This is a three-part story: a small helical protein, the target it leans on, and the edits tried between them. The target is a YaeQ family protein from Pseudoalteromonas. Nothing here has been tested at the bench: the structures are computed, and so is every outcome, each called from how a structure prediction model rates the interface.

Target sequence: MNKPFVFKARIKVADLFHHSHHEEAFTTAMLAKESSEHFAMKLLGICALSYDKPAKWSKVAKKYWPDVWLEDDNEQVEVALFIGALEVDEIIKYEKLYAKVVVLCIDGEHWFEERRAQLQFIESFSVFNIPSSFITELCEMLTRSLHWDVIFETSAISVTDGEHYIRAQVTKLI

Starting design: MDRTFEELKDYFVSLGGDEEIFEFIYSKAVDEVERTGKPSVAFLFAKILLEANDRSSNLSNAERSKIVDLIIRLVSNARKQ

The binder is an 81-residue minibinder, and two of its helices do most of the touching. Helix 3 sets F43, A46 and K47 near the target's L16 and H19, with L50 against I151 and E153, and D54 in a salt bridge with R167. Helix 4 runs across the target's strands. Its N61 and R64 sit against Y165, S65 hydrogen-bonds to T160, V68 and I71 rest on I151, I72 lies over K12 and D149, and V75 and S76 reach A14 and H21. One oddity is the binder's D69, which sits close to the target's D149, acid facing acid.

Each step below edits the working design, meaning the best one so far. Try guessing each outcome before reading on.

## Step 1: N61F and I72F

Both edits put a large aromatic ring on helix 4. In the starting design, N61 rests against the target's Y165, and I72 covers K12 and D149.

Here's what N61F and I72F together do to this binder: they lower its predicted affinity. The starting design stays the working design. The modelled pose changes, with F61 now against A156, R167, A168 and Q169, and F72 against T160 and Y165. A likely reason is size: two bulky rings may not fit the original arrangement, though the pair can't say which one matters more.

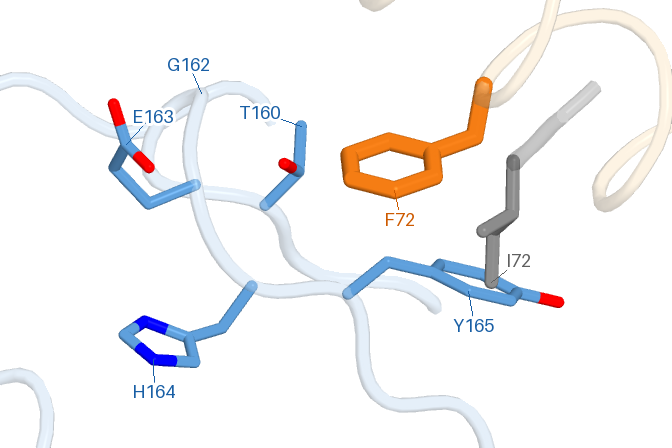
I72F, with the old side chain in gray, the new one in orange and the target's residues, including T160 and Y165, in blue. Throughout, dashed lines are the polar contacts of just the one model drawn; a bond that most other predictions lack is treated as absent in the text.

## Step 2: D54W and A62K

D54, on helix 3, holds the target's R167 through a salt bridge. A62, on helix 4, only grazes G162 and E163. The edits swap an acid for a large aromatic and a small residue for a positively charged one.

The sequence containing D54W and A62K is predicted to bind the target more tightly, so it becomes the working design. W54 gives up the salt bridge and makes only light contact with Y165, while K62 forms a new salt bridge with E163. The opposite charges of K62 and E163 offer a plausible reason, but the edits arrive together and neither can claim the gain.

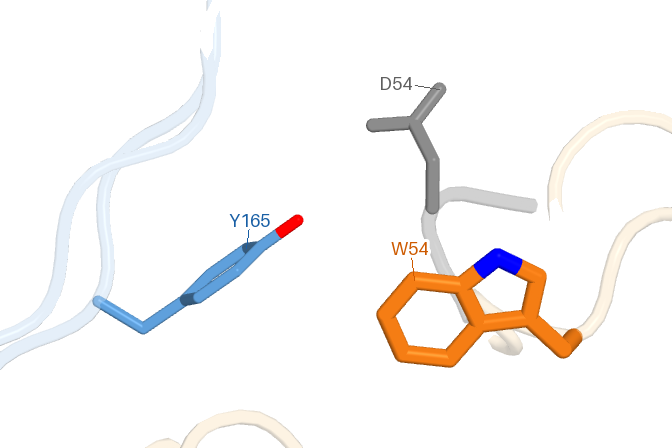
D54W, shown with the target's Y165.

## Step 3: A46G and D69A

A46 is a small helix 3 residue resting on the target's L16. D69 is the helix 4 acid beside D149. One edit trims a methyl group, and the other removes the like charge.

As a log line: mut=A46G+D69A vs ref=the working design -> predicted worse. The working design stands. G46 has little left to offer L16, and A69 makes only slight contact with D149. I72 gains I151, but V75 loses A14. Losing nonpolar surface at L16 may contribute, and glycine also tends to loosen a helix. Whatever removing the acid is worth, it doesn't rescue this pair.

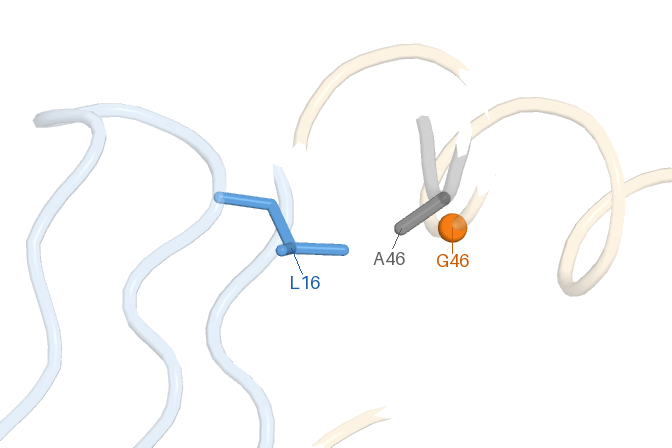
A46G, shown with the target's L16.

## Step 4: D69T and I72V

Here D69 becomes an uncharged residue that can still hydrogen-bond, and I72, lying over K12 and D149, becomes slightly smaller.

After D69T and I72V, the binder is expected to show parity in affinity with the working design, which therefore carries on unchanged. T69 hydrogen-bonds to D149, and V72 keeps K12 and D149 while adding I151. V68 also reaches D149. Against that, S65 loses its packing on T160 and G162. The gains and losses may simply offset each other.

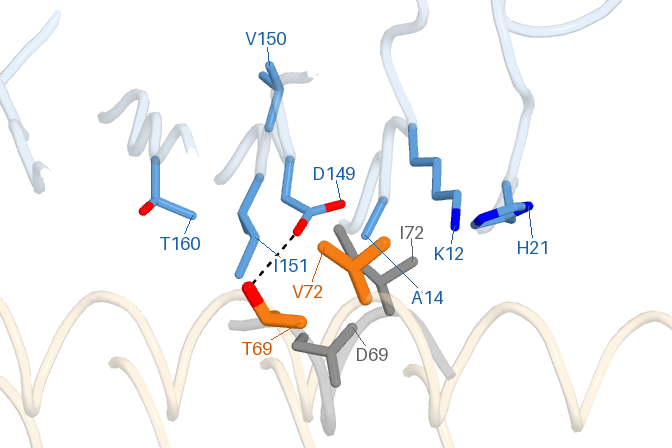
I72V and D69T, shown with target residues including K12, D149 and I151.

## Step 5: K47S, S65A and S76A

Three polar or charged side chains shrink at once. In the working design K47 has only light contacts with L16, H19 and T154. S65 hydrogen-bonds to T160 and sits against T160 and G162, and S76 rests on H21.

What happens to predicted binding with K47S, S65A and S76A is that it goes up, and all three edits are carried forward. S47 has only a slight contact with L16. A65 loses the hydrogen bond but still covers T160 and G162, and A76 stays on H21. Alanine suits a helix and leaves no polar group to satisfy, which may help, but the three edits can't be separated.

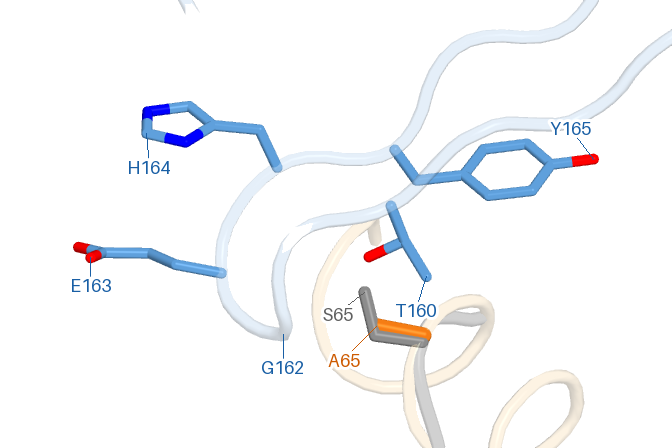
S65A, shown with target residues including T160 and G162.

## Step 6: L50V, I72L and A76L

These edits reshuffle nonpolar side chains. L50 sits against I151 and E153, I72 against K12 and D149, and A76 against H21.

With L50V, I72L and A76L, the binder is predicted to hold the target less firmly, so the working design stays put. Yet V50 adds L16 to its contacts, L72 adds V13 and A14, and L76 keeps H21. The one recorded loss is V75's contact with A14. The contacts don't explain the drop; a larger A76L side chain crowding its neighbors is only a possibility.

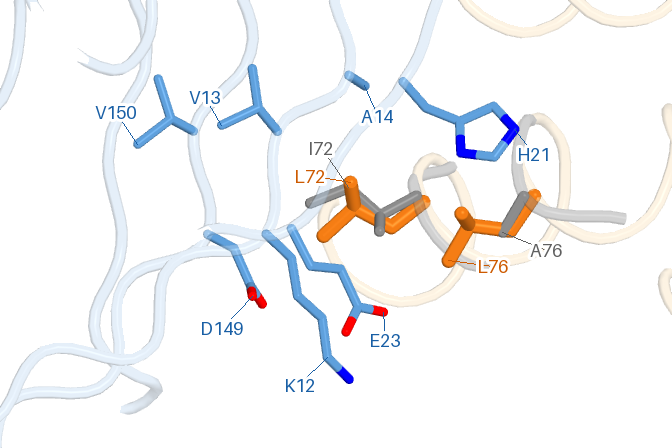
I72L and A76L, shown with target residues including K12, A14, H21 and D149.

## Step 7: S40D and V68T

S40 sits in a loop and has no steady contact with the target. V68, on helix 4, touches I151, T160 and Y165. The first edit adds a negative charge, and the second trades a nonpolar side chain for a polar one of similar size.

Here's what S40D and V68T do to this binder: they raise its predicted affinity, and both join the working design. D40 still has no steady contact, while T68 keeps I151 and T160 but lets go of Y165. Nothing in these contacts accounts for the gain, and the credit stays shared.

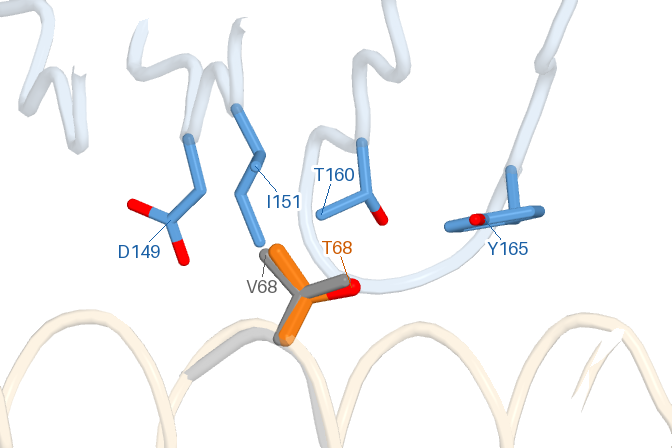
V68T, shown with the target's D149, I151, T160 and Y165.

## Step 8: S47K and W54L

S47K restores the starting lysine at a position that now has only a slight contact with L16. W54 has settled against Y165 and R167, and W54L replaces its aromatic ring with a smaller nonpolar chain.

The sequence containing S47K and W54L is predicted to bind the target more loosely, and the working design is kept. K47 finds a hydrogen bond to T154, but L54 has no steady contact at all. Losing the tryptophan's broad surface is a reasonable suspect.

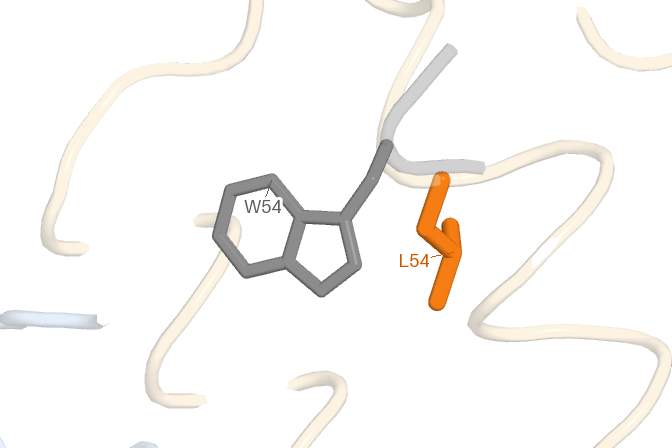
W54L, with no target residue close enough to be drawn.

## Step 9: A65P and I71E

Both edits fall in helix 4. A65 covers T160 and G162, and I71 rests on the target's I151.

The log reads: mut=A65P+I71E vs ref=the working design -> predicted far worse. The working design is unchanged. The model no longer settles on a trustworthy pose, so no new contacts can be read. Proline disrupts helices and glutamate puts a charge where a nonpolar residue met I151; either could be responsible.

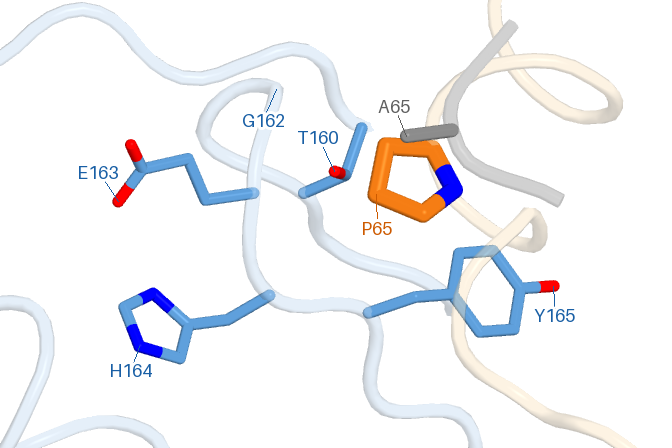
A65P, laid onto the earlier design's pose, with target residues including T160 and G162.

## Step 10: W54L, D69T and I72V

The step 4 pair returns, now alongside W54L. W54 touches Y165 and R167, D69 faces D149, and I72 covers K12 and D149.

After W54L, D69T and I72V, the binder is expected to show a loss in affinity relative to the working design, which remains in place. L54 keeps R167 but not Y165. T69 hydrogen-bonds to D149, V72 adds A14 and I151, and R79 reaches H21, while A65 loses T160 and G162. Since D69T and I72V came out level earlier, on a slightly different background, the smaller side chain at 54 is the likelier cost.

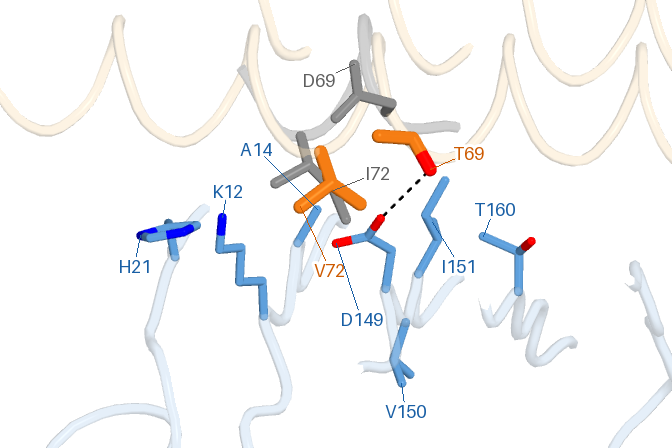
I72V and D69T, shown with target residues including K12, A14, D149 and I151.

## Step 11: F43M, N61K and R79I

F43 sits against L16, H19 and S20. N61 rests on Y165, and R79, near the end of helix 4, hydrogen-bonds to the backbone of H19. The edits remove an aromatic, add a charge and remove a charge.

What happens to predicted binding with F43M, N61K and R79I is that it goes down, by a lot. The working design holds. There is again no pose to trust, so the new contacts are unknown. Losing R79's hydrogen bond is one plausible cause among three edits.

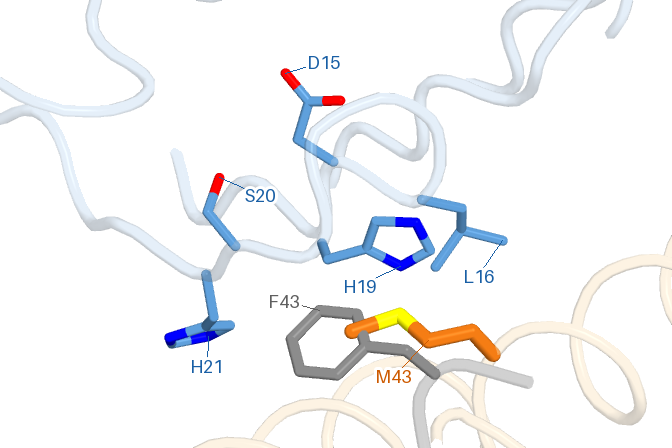
F43M, shown with target residues including L16, H19 and S20.

## Step 12: F43N and R79V

The same two ends of the interface change again: F43 over L16, H19 and S20, and R79 at the backbone of H19.

With F43N and R79V, the binder is predicted to hold the target far less firmly, and neither edit is kept. N43 does hydrogen-bond to H19 and to the backbone of L16, and V79 rests on S20. E51 even gains a salt bridge with R167, and V75 gains L16. But P39 loses H19 and I72 loses K12. New polar contacts apparently don't make up for the lost aromatic surface and arginine.

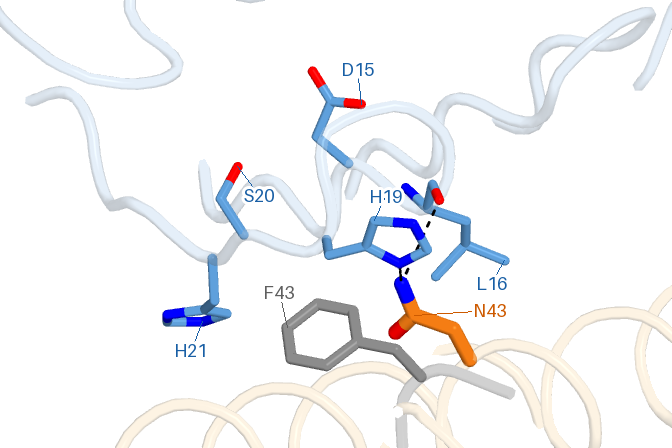
F43N, shown with target residues including L16, H19 and S20.

## Step 13: S47D and K62L

S47 has a slight contact with L16, and K62 a light one with E163. One edit adds a negative charge, and the other removes a positive one.

Here's what S47D and K62L do to this binder: they lower its predicted affinity sharply, so the working design stays. D47 and L62 make only faint contacts, and W54 loses Y165. Leucine can't offer E163 the opposite charge that lysine does, which may be part of the cost.

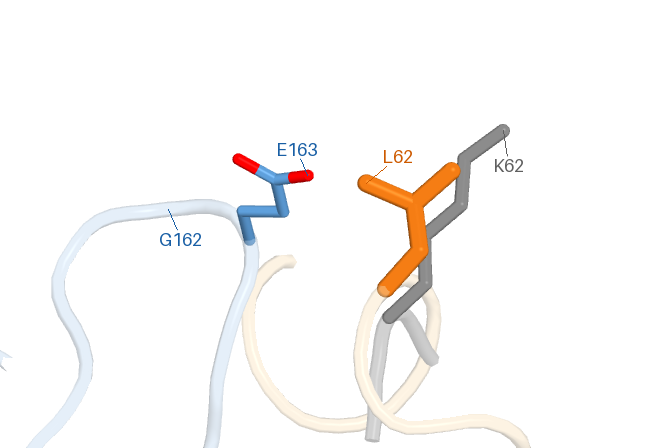
K62L, shown with the target's G162 and E163.

## Step 14: P39V, I72V and R79L

P39, in a loop, rests on H19. I72 covers K12 and D149, and R79 hydrogen-bonds to the backbone of H19.

The sequence containing P39V, I72V and R79L is predicted to bind the target much more loosely, and the working design is retained. V39 has little hold on H19. V72 trades K12 for A14 and I151, and L79 sits against S20 and H21 without the hydrogen bond. Weaker engagement of H19 from two positions is the likely theme.

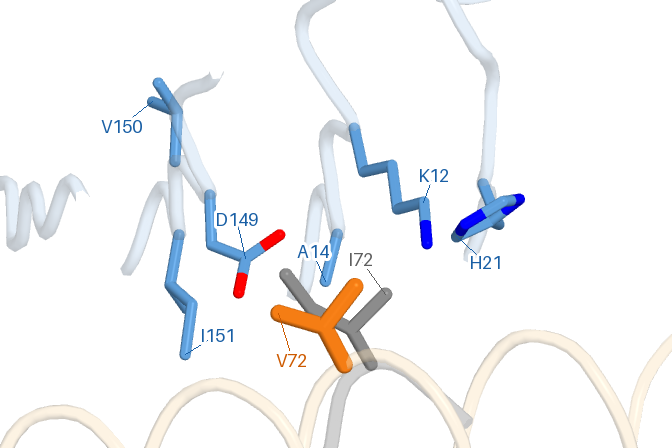
I72V, shown with target residues including K12, A14, D149 and I151.

## Step 15: S47K and I72V

Lysine returns at 47, where serine has only a slight contact with L16, and valine returns at 72, where isoleucine covers K12 and D149.

In log form: mut=S47K+I72V vs ref=the working design -> predicted worse. The working design is kept. Oddly, contacts grow: K47 rests on L16, and V72 touches K12, A14, D149 and I151. The contacts don't explain the result.

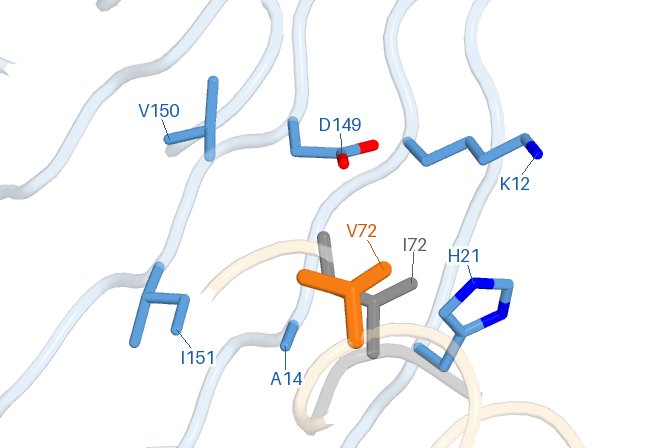
I72V, shown with target residues including K12, A14, D149 and I151.

## The final design

The overall best is the working design from step 7, carrying S40D, K47S, D54W, A62K, S65A, V68T and S76A. It is predicted to be far better than the start, with a confidently modelled interface.

Final design: MDRTFEELKDYFVSLGGDEEIFEFIYSKAVDEVERTGKPDVAFLFASILLEANWRSSNLSNKERAKITDLIIRLVANARKQ

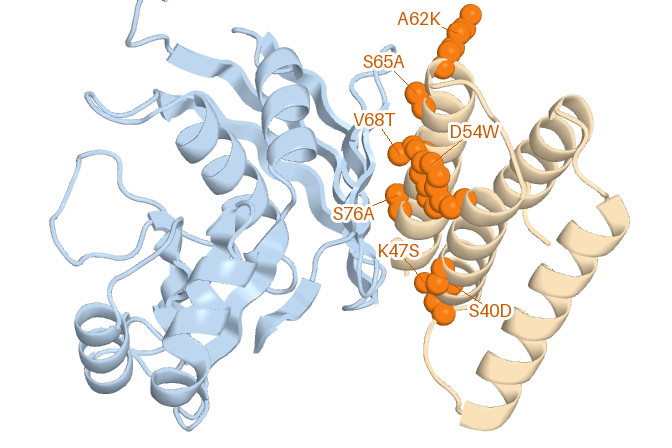
The whole final complex, with the target in pale blue, the binder in pale orange and the side chains that differ from the start as orange spheres.

## What this target wants from a binder

The predictions favor an aromatic at 43 over L16, H19 and S20, with arginine at 79 holding the backbone of H19. Every set that replaced R79 fell far behind, though always with other edits alongside. P39 also belongs to this corner, on similarly shared evidence.

Along the middle of helix 4, they favor nonpolar side chains facing I151, with I71 kept uncharged. Isoleucine is the safest choice at 72: valine drew level once, but no replacement there came with a gain. Threonine serves well at 68, and small alanines suit 65 and 76. Proline at 65 looks risky.

Toward Y165 and R167, tryptophan at 54 looks better than leucine, and N61 is best left alone. A lysine at 62 suits the acidic E163. At 47, serine looks better than lysine or aspartate, though never in isolation.

Two cautions remain. Relieving the clash of like charges between D69 and D149 never brought a predicted gain, and extra contacts alone often didn't either.